The target, a putative bacterial pre-16S rRNA nuclease: MAKVLGIDFGKSRIGVALGENPFFAPFAILEGKNWNEVLRVLKKIIEENEISCIVLGIPKKDIIGANSFKEFLKEQISIPIRGLNEDFTSKEALDYSIKMGYSKKSRKHLDDVAACMLLEKFFENYDCKDKS
The starting binder, an antibody Fv with heavy chain HC and light chain LC: VH: EVQLQQSGPELEKPGASVKISCMASGYDFTRFEMNWVKQSNGKSLEWIGNIYPFFGRTRYNQKFKDKATLTVDKSSSTAYMQLKSLTSEDSAVYYCARYTITYDSPFALDYWGQGTSVTVSS VL: DIVMTQSPATLSVTPGDRVSLSCRASQSVDLFLHWYQQKSHESPRLLIKYASQSVIPSRFSGSGSGSDFTLSINSVEPEDVGVYYCQNDRSFPLTFGSGTKLEIK

Predicted complex (target, then binder):
């Protein structure tokens, strides 16, 4: 079964989720300012979790930045990277976290929950095996 | 406020099995990998393996794959390590330790349990 | 497995000394290297992560990348007595150095 990585792109923070459709989990929140550092961490996560596909959220507020990041990753990572034109507010991520029963005690930010929501949205209509 | 509380000392005979618990509190147990580390002779540290509680996925150091079994109980936020076929070489202190990936703190064993002493008599 | 080699094995110092502890990896670990302190009868405690990121502002600092790393203590205090471990986090299995014991003369 294919394991997938969801990425909620942001300039200061990058949310990461992982799983296998239909089961996804919030996984990590990374500092997003240094793309070489982000790449190092993502490569480690991909290797350790045998990830075969990436779903990257492309937010309306920064389409150019997100697509630049997508291209940066594509040059450095050999597995498929699929874009999804979607983003989620902190309120939406909080509501989702409450609905799913996730704890908030150890984290101030919900970027990884937003990445989890991106994965769920993507697999409503797509599959990593399909041509994007 | 993150705490990892381990079960108490064990004294066992060769050939027996032991199951050590590590109860987590103060954070979302399912979102962080739990690691197990053996400390021999009060100094030598060896990584045994880890488990991601959300999926129950385990990884083992090859040295320990036939010795240790890692499990979790998500409802009680508790990780377990079972050591089987005990020998004197298994006498050590065993730690659980949480693995973190945060936006300002990539990768590390940031919180450790107090340790569980296992003594295997000759 | 990536072998982590620490030196010296024991370091005896006077309070106030500036000291450096060495850690070498048998293969590059990039920046995936952490430092832990273990005081007598305690569990290890994370001091430095990702080669140089201090967990709490302190007299401890880390440097290096690839295969050569240093933990520095800018002014040793009696409470710093203990064993210091470096740890590979680049690849599985995770591996630890043999430790440097810090003592007060």

Residues are numbered sequentially along each chain. The site on the target combines three surfaces. Strands offer a largely greasy stretch from Leu18 to Glu31, a helix presents charged residues such as Glu37, Arg40, Lys44 and Glu48 around Val41, and a loop from Tyr102 to Lys108 is rich in positive charge. Every structure and every outcome below comes from computation, not from measurement, so each binding effect is a prediction. Each mutant is compared with the incumbent, the best design so far.

Q: The first mutant carries three substitutions in the binding loops: R31F in CDR-H1, Y103T in CDR-H3 and R90K in CDR-L3. How does it compare with the starting design?

A: The combination is computed to be favorable and becomes the incumbent. HC Arg31 pairs with target Asp112 but also sits near the like-charged Arg107; HC Phe31 instead rests against Ala25, Pro26 and Tyr102. HC Thr103 keeps contact with Ile29 but loses His109, and LC Lys90 gives up a salt bridge with Glu47 for faint contacts. An aromatic ring probably suits the greasy patch at position 31, though the three effects cannot be separated.

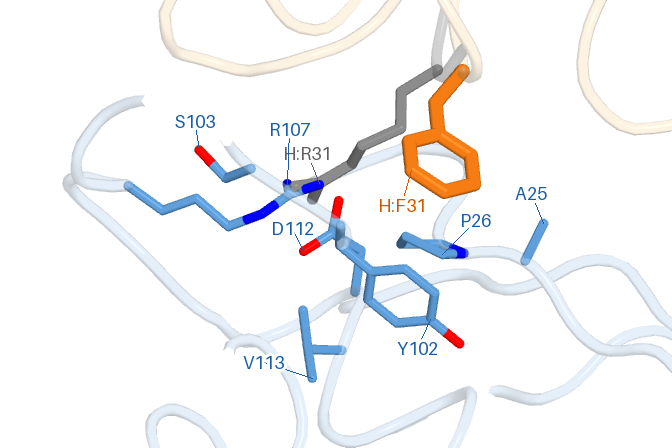
HC R31F, with the old side chain in gray, the new one in orange and target residues, including Ala25, Pro26, Tyr102 and Arg107, in blue. Dashes in these pictures mark polar contacts in a single prediction; only those that persist from model to model count as bonds in the text.

Q: What follows from F31Y in CDR-H1, which adds a hydroxyl to the HC Phe31 ring?

A: This mutant is computed to be strongly unfavorable, and the incumbent stays. HC Phe31 lies against target Ala25, Pro26 and Tyr102; with tyrosine, the model no longer settles on a reliable placement, so there are no new contacts to read. The added polar group may fit poorly in a mostly nonpolar spot, but the contacts cannot confirm it.

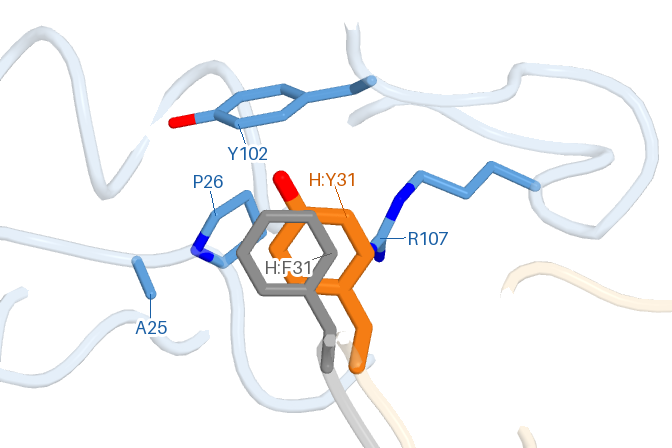
HC F31Y beside target Ala25, Pro26, Tyr102 and Arg107.

Q: In CDR-L3, D89R replaces a negative side chain with a positive one. What is the effect?

A: It is computed to be strongly unfavorable, so LC Asp89 remains. That aspartate forms a salt bridge with target Lys44, and its backbone hydrogen-bonds to the same lysine, although Glu48 is a like-charged neighbor. No dependable pose emerges for the arginine. The likely problem is repulsion where there was attraction, since arginine and Lys44 are both positive.

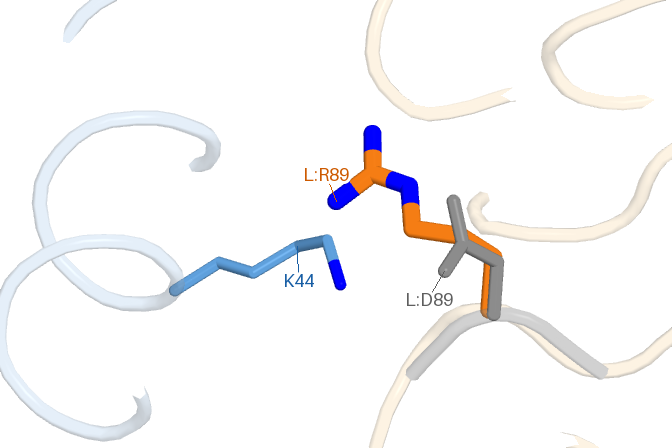
LC D89R laid onto the earlier design's pose, with target Lys44.

Q: How does the interface respond to I101F in CDR-H3, one nonpolar side chain for another?

A: The substitution is computed to be neutral, and HC Ile101 is kept. Both side chains rest against target Phe27 and Ala28. Elsewhere, LC Leu31 loses its contact with Arg40. The similar result probably reflects similar nonpolar contact.

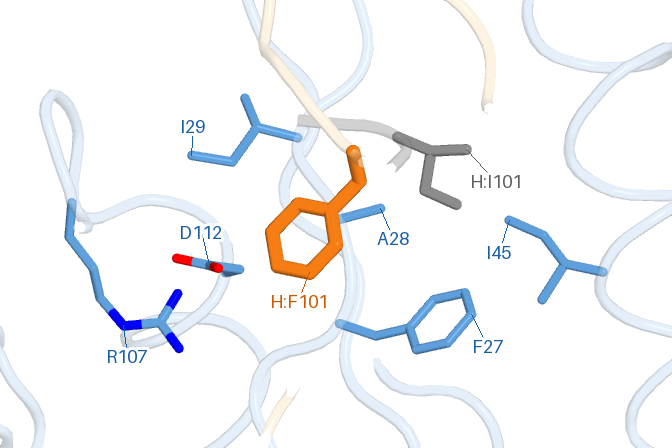
HC I101F with nearby target residues, including Phe27, Ala28, Ile29 and Ile45.

Q: HC Tyr27 sits in CDR-H1. What happens with Y27R?

A: The mutant is computed to be strongly unfavorable and is not carried forward. HC Tyr27 has no steady contact with the target, so no lost contact accounts for the result, and the arginine version has no trustworthy pose. One possible factor is the extra positive charge near a target loop that is already basic.

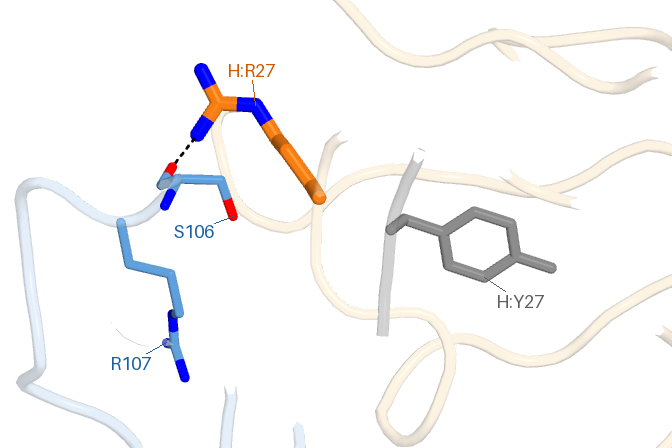
HC Y27R near target Ser106 and Arg107.

Q: Three substitutions come together next: Y27F and F31L in CDR-H1, and D89N in CDR-L3. Where does this mutant land?

A: It is computed to be unfavorable, and the incumbent stands. HC Phe27, like the tyrosine, makes no steady contact. HC Leu31 still meets target Pro26 and Tyr102 but loses Ala25, while LC Asn89 keeps the backbone hydrogen bond to Lys44 and loses the salt bridge. New contacts from HC Tyr99 to Glu48 and from HC Thr103 to Leu30 and Glu31 do not compensate. Lost charge pairing may contribute, but the shares of the three cannot be told apart.

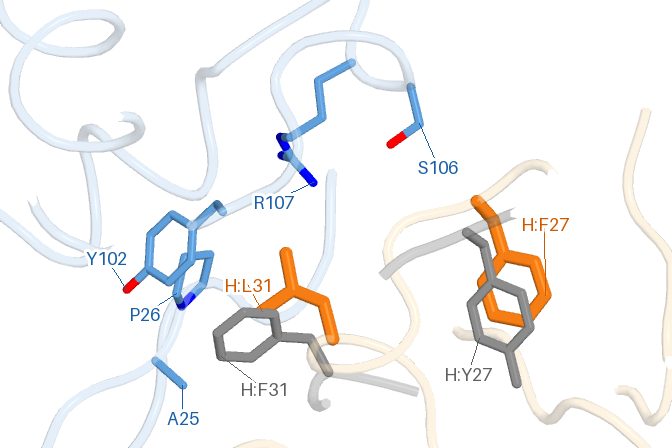
HC F31L and Y27F with target residues including Ala25, Pro26, Tyr102 and Arg107.

Q: What does R57H do in CDR-H2?

A: It is computed to be neutral, so HC Arg57 stays. The arginine hydrogen-bonds to target Asn49, whereas the histidine hydrogen-bonds to Glu20. LC Phe32 also gains contact with Val41 as LC Leu31 loses Arg40. One polar contact seems to stand in for another.

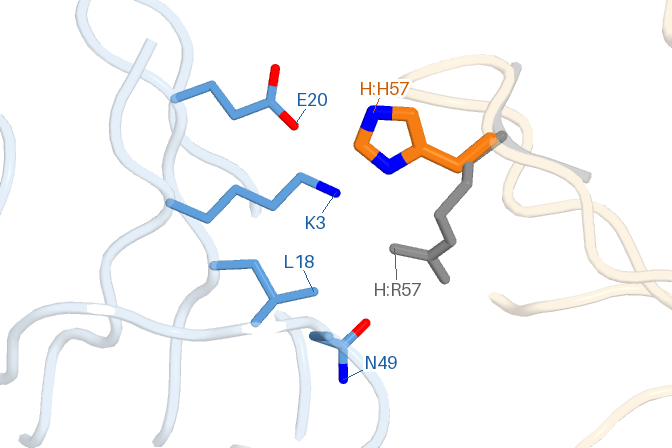
HC R57H with target Lys3, Leu18, Glu20 and Asn49.

Q: L94W places a large aromatic side chain in CDR-L3. How does it fare?

A: The substitution is computed to be favorable and joins the incumbent. LC Leu94 has no steady contact, while LC Trp94 lightly grazes target Lys44 and Glu48. LC Asp89 is also no longer flagged as close to the like-charged Glu48. Tryptophan's greater size may help it reach the helix, but such faint contacts explain the gain only in part.

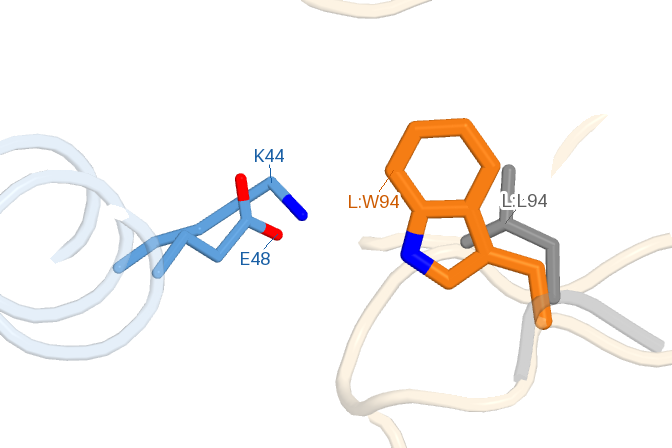
LC L94W beside target Lys44 and Glu48.

Q: Another triple mutant combines F31H in CDR-H1, Y52P in CDR-H2 and Y99M in CDR-H3. What is its outcome?

A: It is computed to be strongly unfavorable, and none of the three is kept. In the incumbent, HC Phe31 covers Ala25, Pro26 and Tyr102, HC Tyr52 lightly meets the strand residues around Pro26, and HC Tyr99 hydrogen-bonds to Lys44. The mutant has no reliable pose. Losing three aromatic residues at once is a plausible cause, with no way to apportion it.

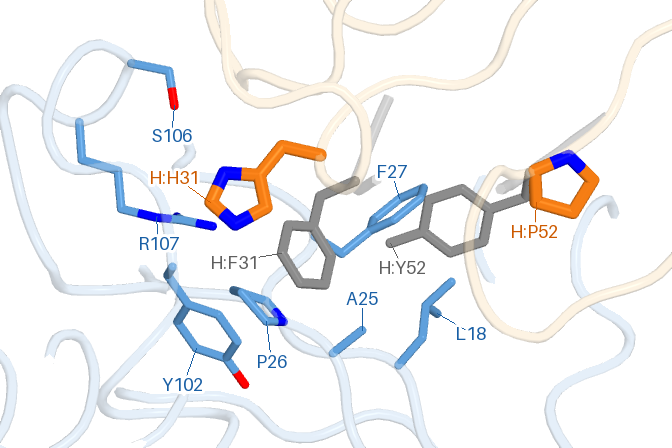
HC F31H and Y52P laid onto the earlier design's pose, with target residues including Leu18, Pro26, Phe27 and Tyr102.

Q: In CDR-H1, D28T removes a negative charge but keeps a side chain able to hydrogen-bond. Does the interface notice?

A: The mutant is computed to be unfavorable, and HC Asp28 remains. Both side chains hydrogen-bond to the backbone of target Ser103, but threonine loses the closer contact with that residue. LC Tyr50 also loses its hydrogen bond to Glu37. The aspartate's charge probably suits this basic loop better than a neutral group does.

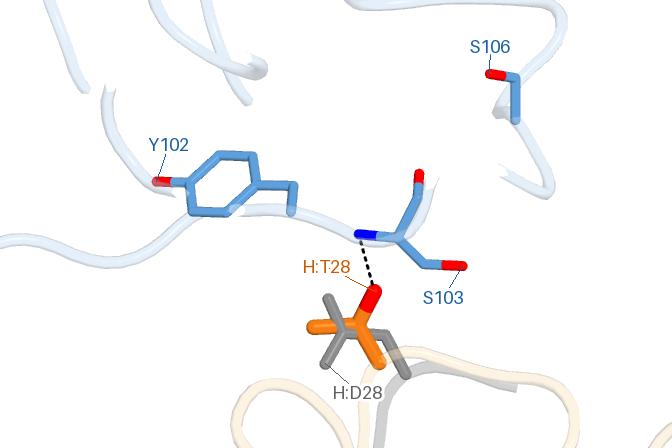
HC D28T with target Tyr102, Ser103 and Ser106.

Q: What changes with E33Q, another charge-removing substitution in CDR-H1?

A: Little: it is computed to be neutral, and HC Glu33 stays. The glutamate only brushes target Asn49, and the glutamine brushes Asn49 and Phe27. HC Tyr52 gains contact with Leu18 and a hydrogen bond to the backbone of Pro26, while HC Arg59 loses its hydrogen bond to Asn49. With such slight contact, the charge here probably matters little.

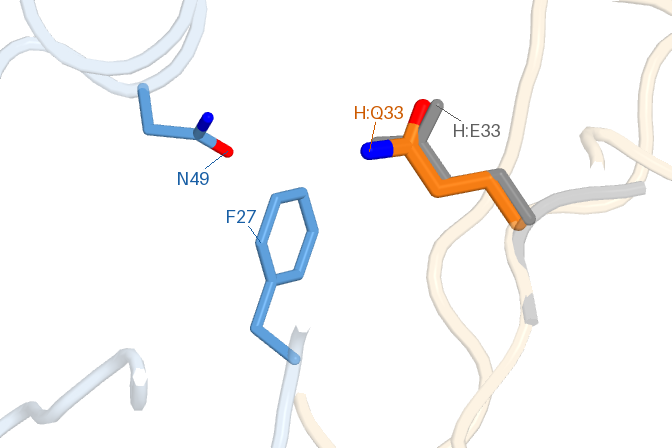
HC E33Q with target Phe27 and Asn49.

Q: CDR-H3 position 101 returns, now with I101Y. What does tyrosine do there?

A: It is computed to be favorable, and HC Tyr101 enters the incumbent. Isoleucine touches target Phe27 and Ala28; tyrosine keeps both, reaches Ile45, and adds a hydrogen bond to Glu48 and a backbone-to-backbone one with Ile29. A ring that also carries a polar group probably suits this border between greasy strand and charged helix.

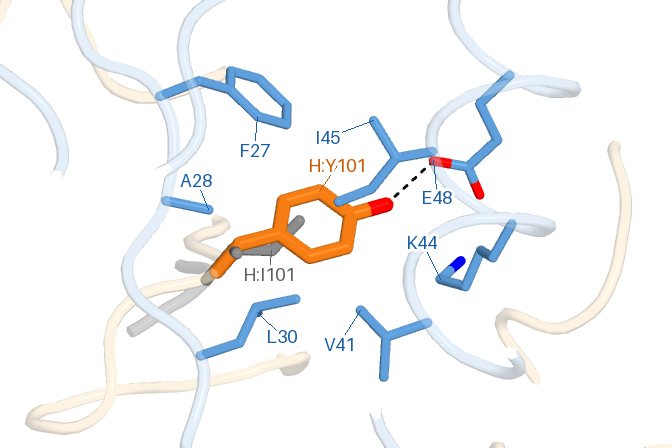
HC I101Y with target residues including Phe27, Ala28, Ile45 and Glu48.

Q: D28T is tried again, this time beside HC Tyr101. Is the answer different?

A: No, it is again computed to be unfavorable, and HC Asp28 is retained. The aspartate's hydrogen bond to the backbone of target Ser103 and its close contact there give way to faint touches on Tyr102 and Ser103. Loss of negative charge beside a basic loop remains a reasonable explanation.

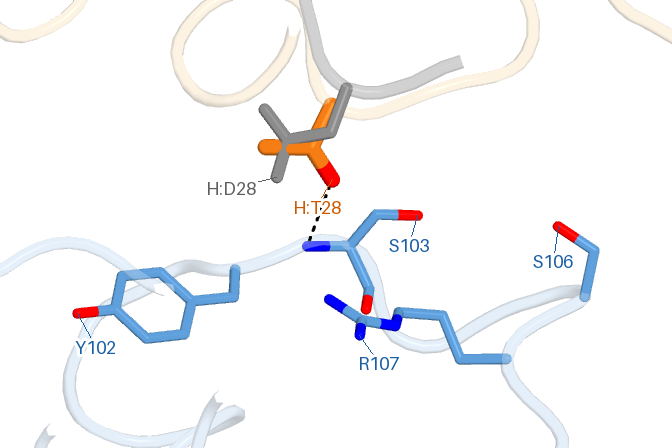
HC D28T in the newer incumbent, with target Tyr102, Ser103, Ser106 and Arg107.

Q: D89N now appears alone in CDR-L3. What does removing only this charge do?

A: It is computed to be strongly unfavorable, so LC Asp89 stays. Asparagine keeps the backbone hydrogen bond to target Lys44 but not the salt bridge. HC Tyr99 also loses its hydrogen bond to Lys44, and HC Phe54 its contact with Phe23, while HC Thr103 gains one with Glu31. Because the two side chains are so similar in size, the missing charge is the likeliest cause.

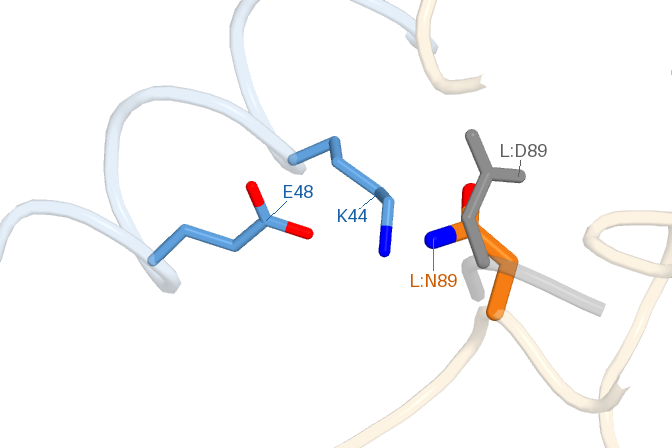
LC D89N beside target Lys44 and Glu48.

Q: The next mutant joins Y101F and D104G in CDR-H3 with F32W in CDR-L1. How do they perform together?

A: The set is computed to be neutral, and the incumbent is unchanged. HC Phe101 touches target Ala28 and Ile29 but loses Phe27, Ile45 and both hydrogen bonds. HC Gly104 trades a faint touch on Lys108 for one on Glu31. LC Trp32 keeps Arg40 and Lys44 and adds Val41, and HC Phe107 gains Phe27. Greater aromatic contact may offset the lost polar contacts, but the mutant does not isolate either effect.

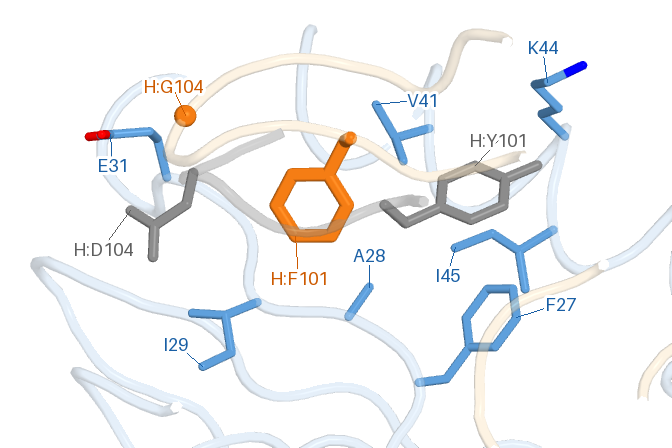
HC Y101F and D104G with target residues including Phe27, Ala28, Ile29, Glu31 and Ile45.

Q: What results from R57G in CDR-H2 together with T103Y and F107H in CDR-H3?

A: This mutant is computed to be strongly unfavorable and is set aside. HC Gly57 loses the hydrogen bond to target Asn49, though also the nearness to like-charged Lys3. HC Tyr103 gains contacts with Arg13, Leu30 and His109, HC His107 still meets Val41, and HC Phe55 loses Glu20. The added contacts make the size of the drop hard to explain, and no single substitution can be blamed.

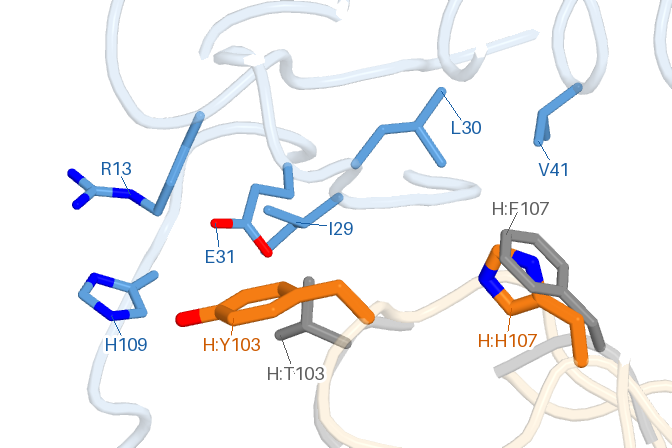
HC T103Y and F107H with target residues including Arg13, Ile29, Val41 and His109.

The best design overall is therefore the incumbent that gained I101Y. It carries R31F, Y103T and I101Y in HC, and R90K and L94W in LC, and is computed to be strongly favorable relative to the starting design.

The final binder: VH: EVQLQQSGPELEKPGASVKISCMASGYDFTFFEMNWVKQSNGKSLEWIGNIYPFFGRTRYNQKFKDKATLTVDKSSSTAYMQLKSLTSEDSAVYYCARYTYTTDSPFALDYWGQGTSVTVSS VL: DIVMTQSPATLSVTPGDRVSLSCRASQSVDLFLHWYQQKSHESPRLLIKYASQSVIPSRFSGSGSGSDFTLSINSVEPEDVGVYYCQNDKSFPWTFGSGTKLEIK

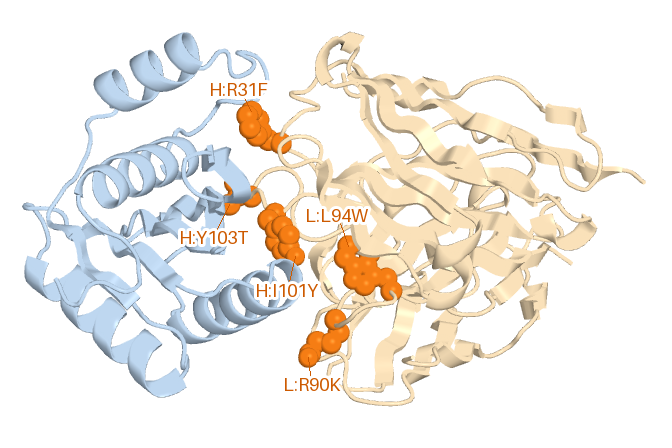
The whole final complex, with the target in pale blue, the binder in pale orange and the side chains that differ from the start as orange spheres.

What does this target want from a binder? The predictions favor negative charge at two places: HC Asp28 beside the basic loop, where threonine is unfavorable twice, and LC Asp89 opposite Lys44, where neither asparagine nor arginine serves. They favor phenylalanine at HC 31 against Ala25, Pro26 and Tyr102. Tyrosine fails there alone, while leucine and histidine appear only in losing combinations. At HC 101, tyrosine improves on isoleucine, yet phenylalanine matches isoleucine alone and costs nothing overall in a later combination, so the value of the hydroxyl is unsettled. A large aromatic at LC 94 is favored, though its contacts are faint. HC 57 accepts arginine or histidine, each with a polar partner, while glycine is seen only in a losing set. HC 33 tolerates glutamate or glutamine. The clearest things to avoid are arginine at HC 27 or LC 89, and the loss of negative charge at HC 28 or LC 89.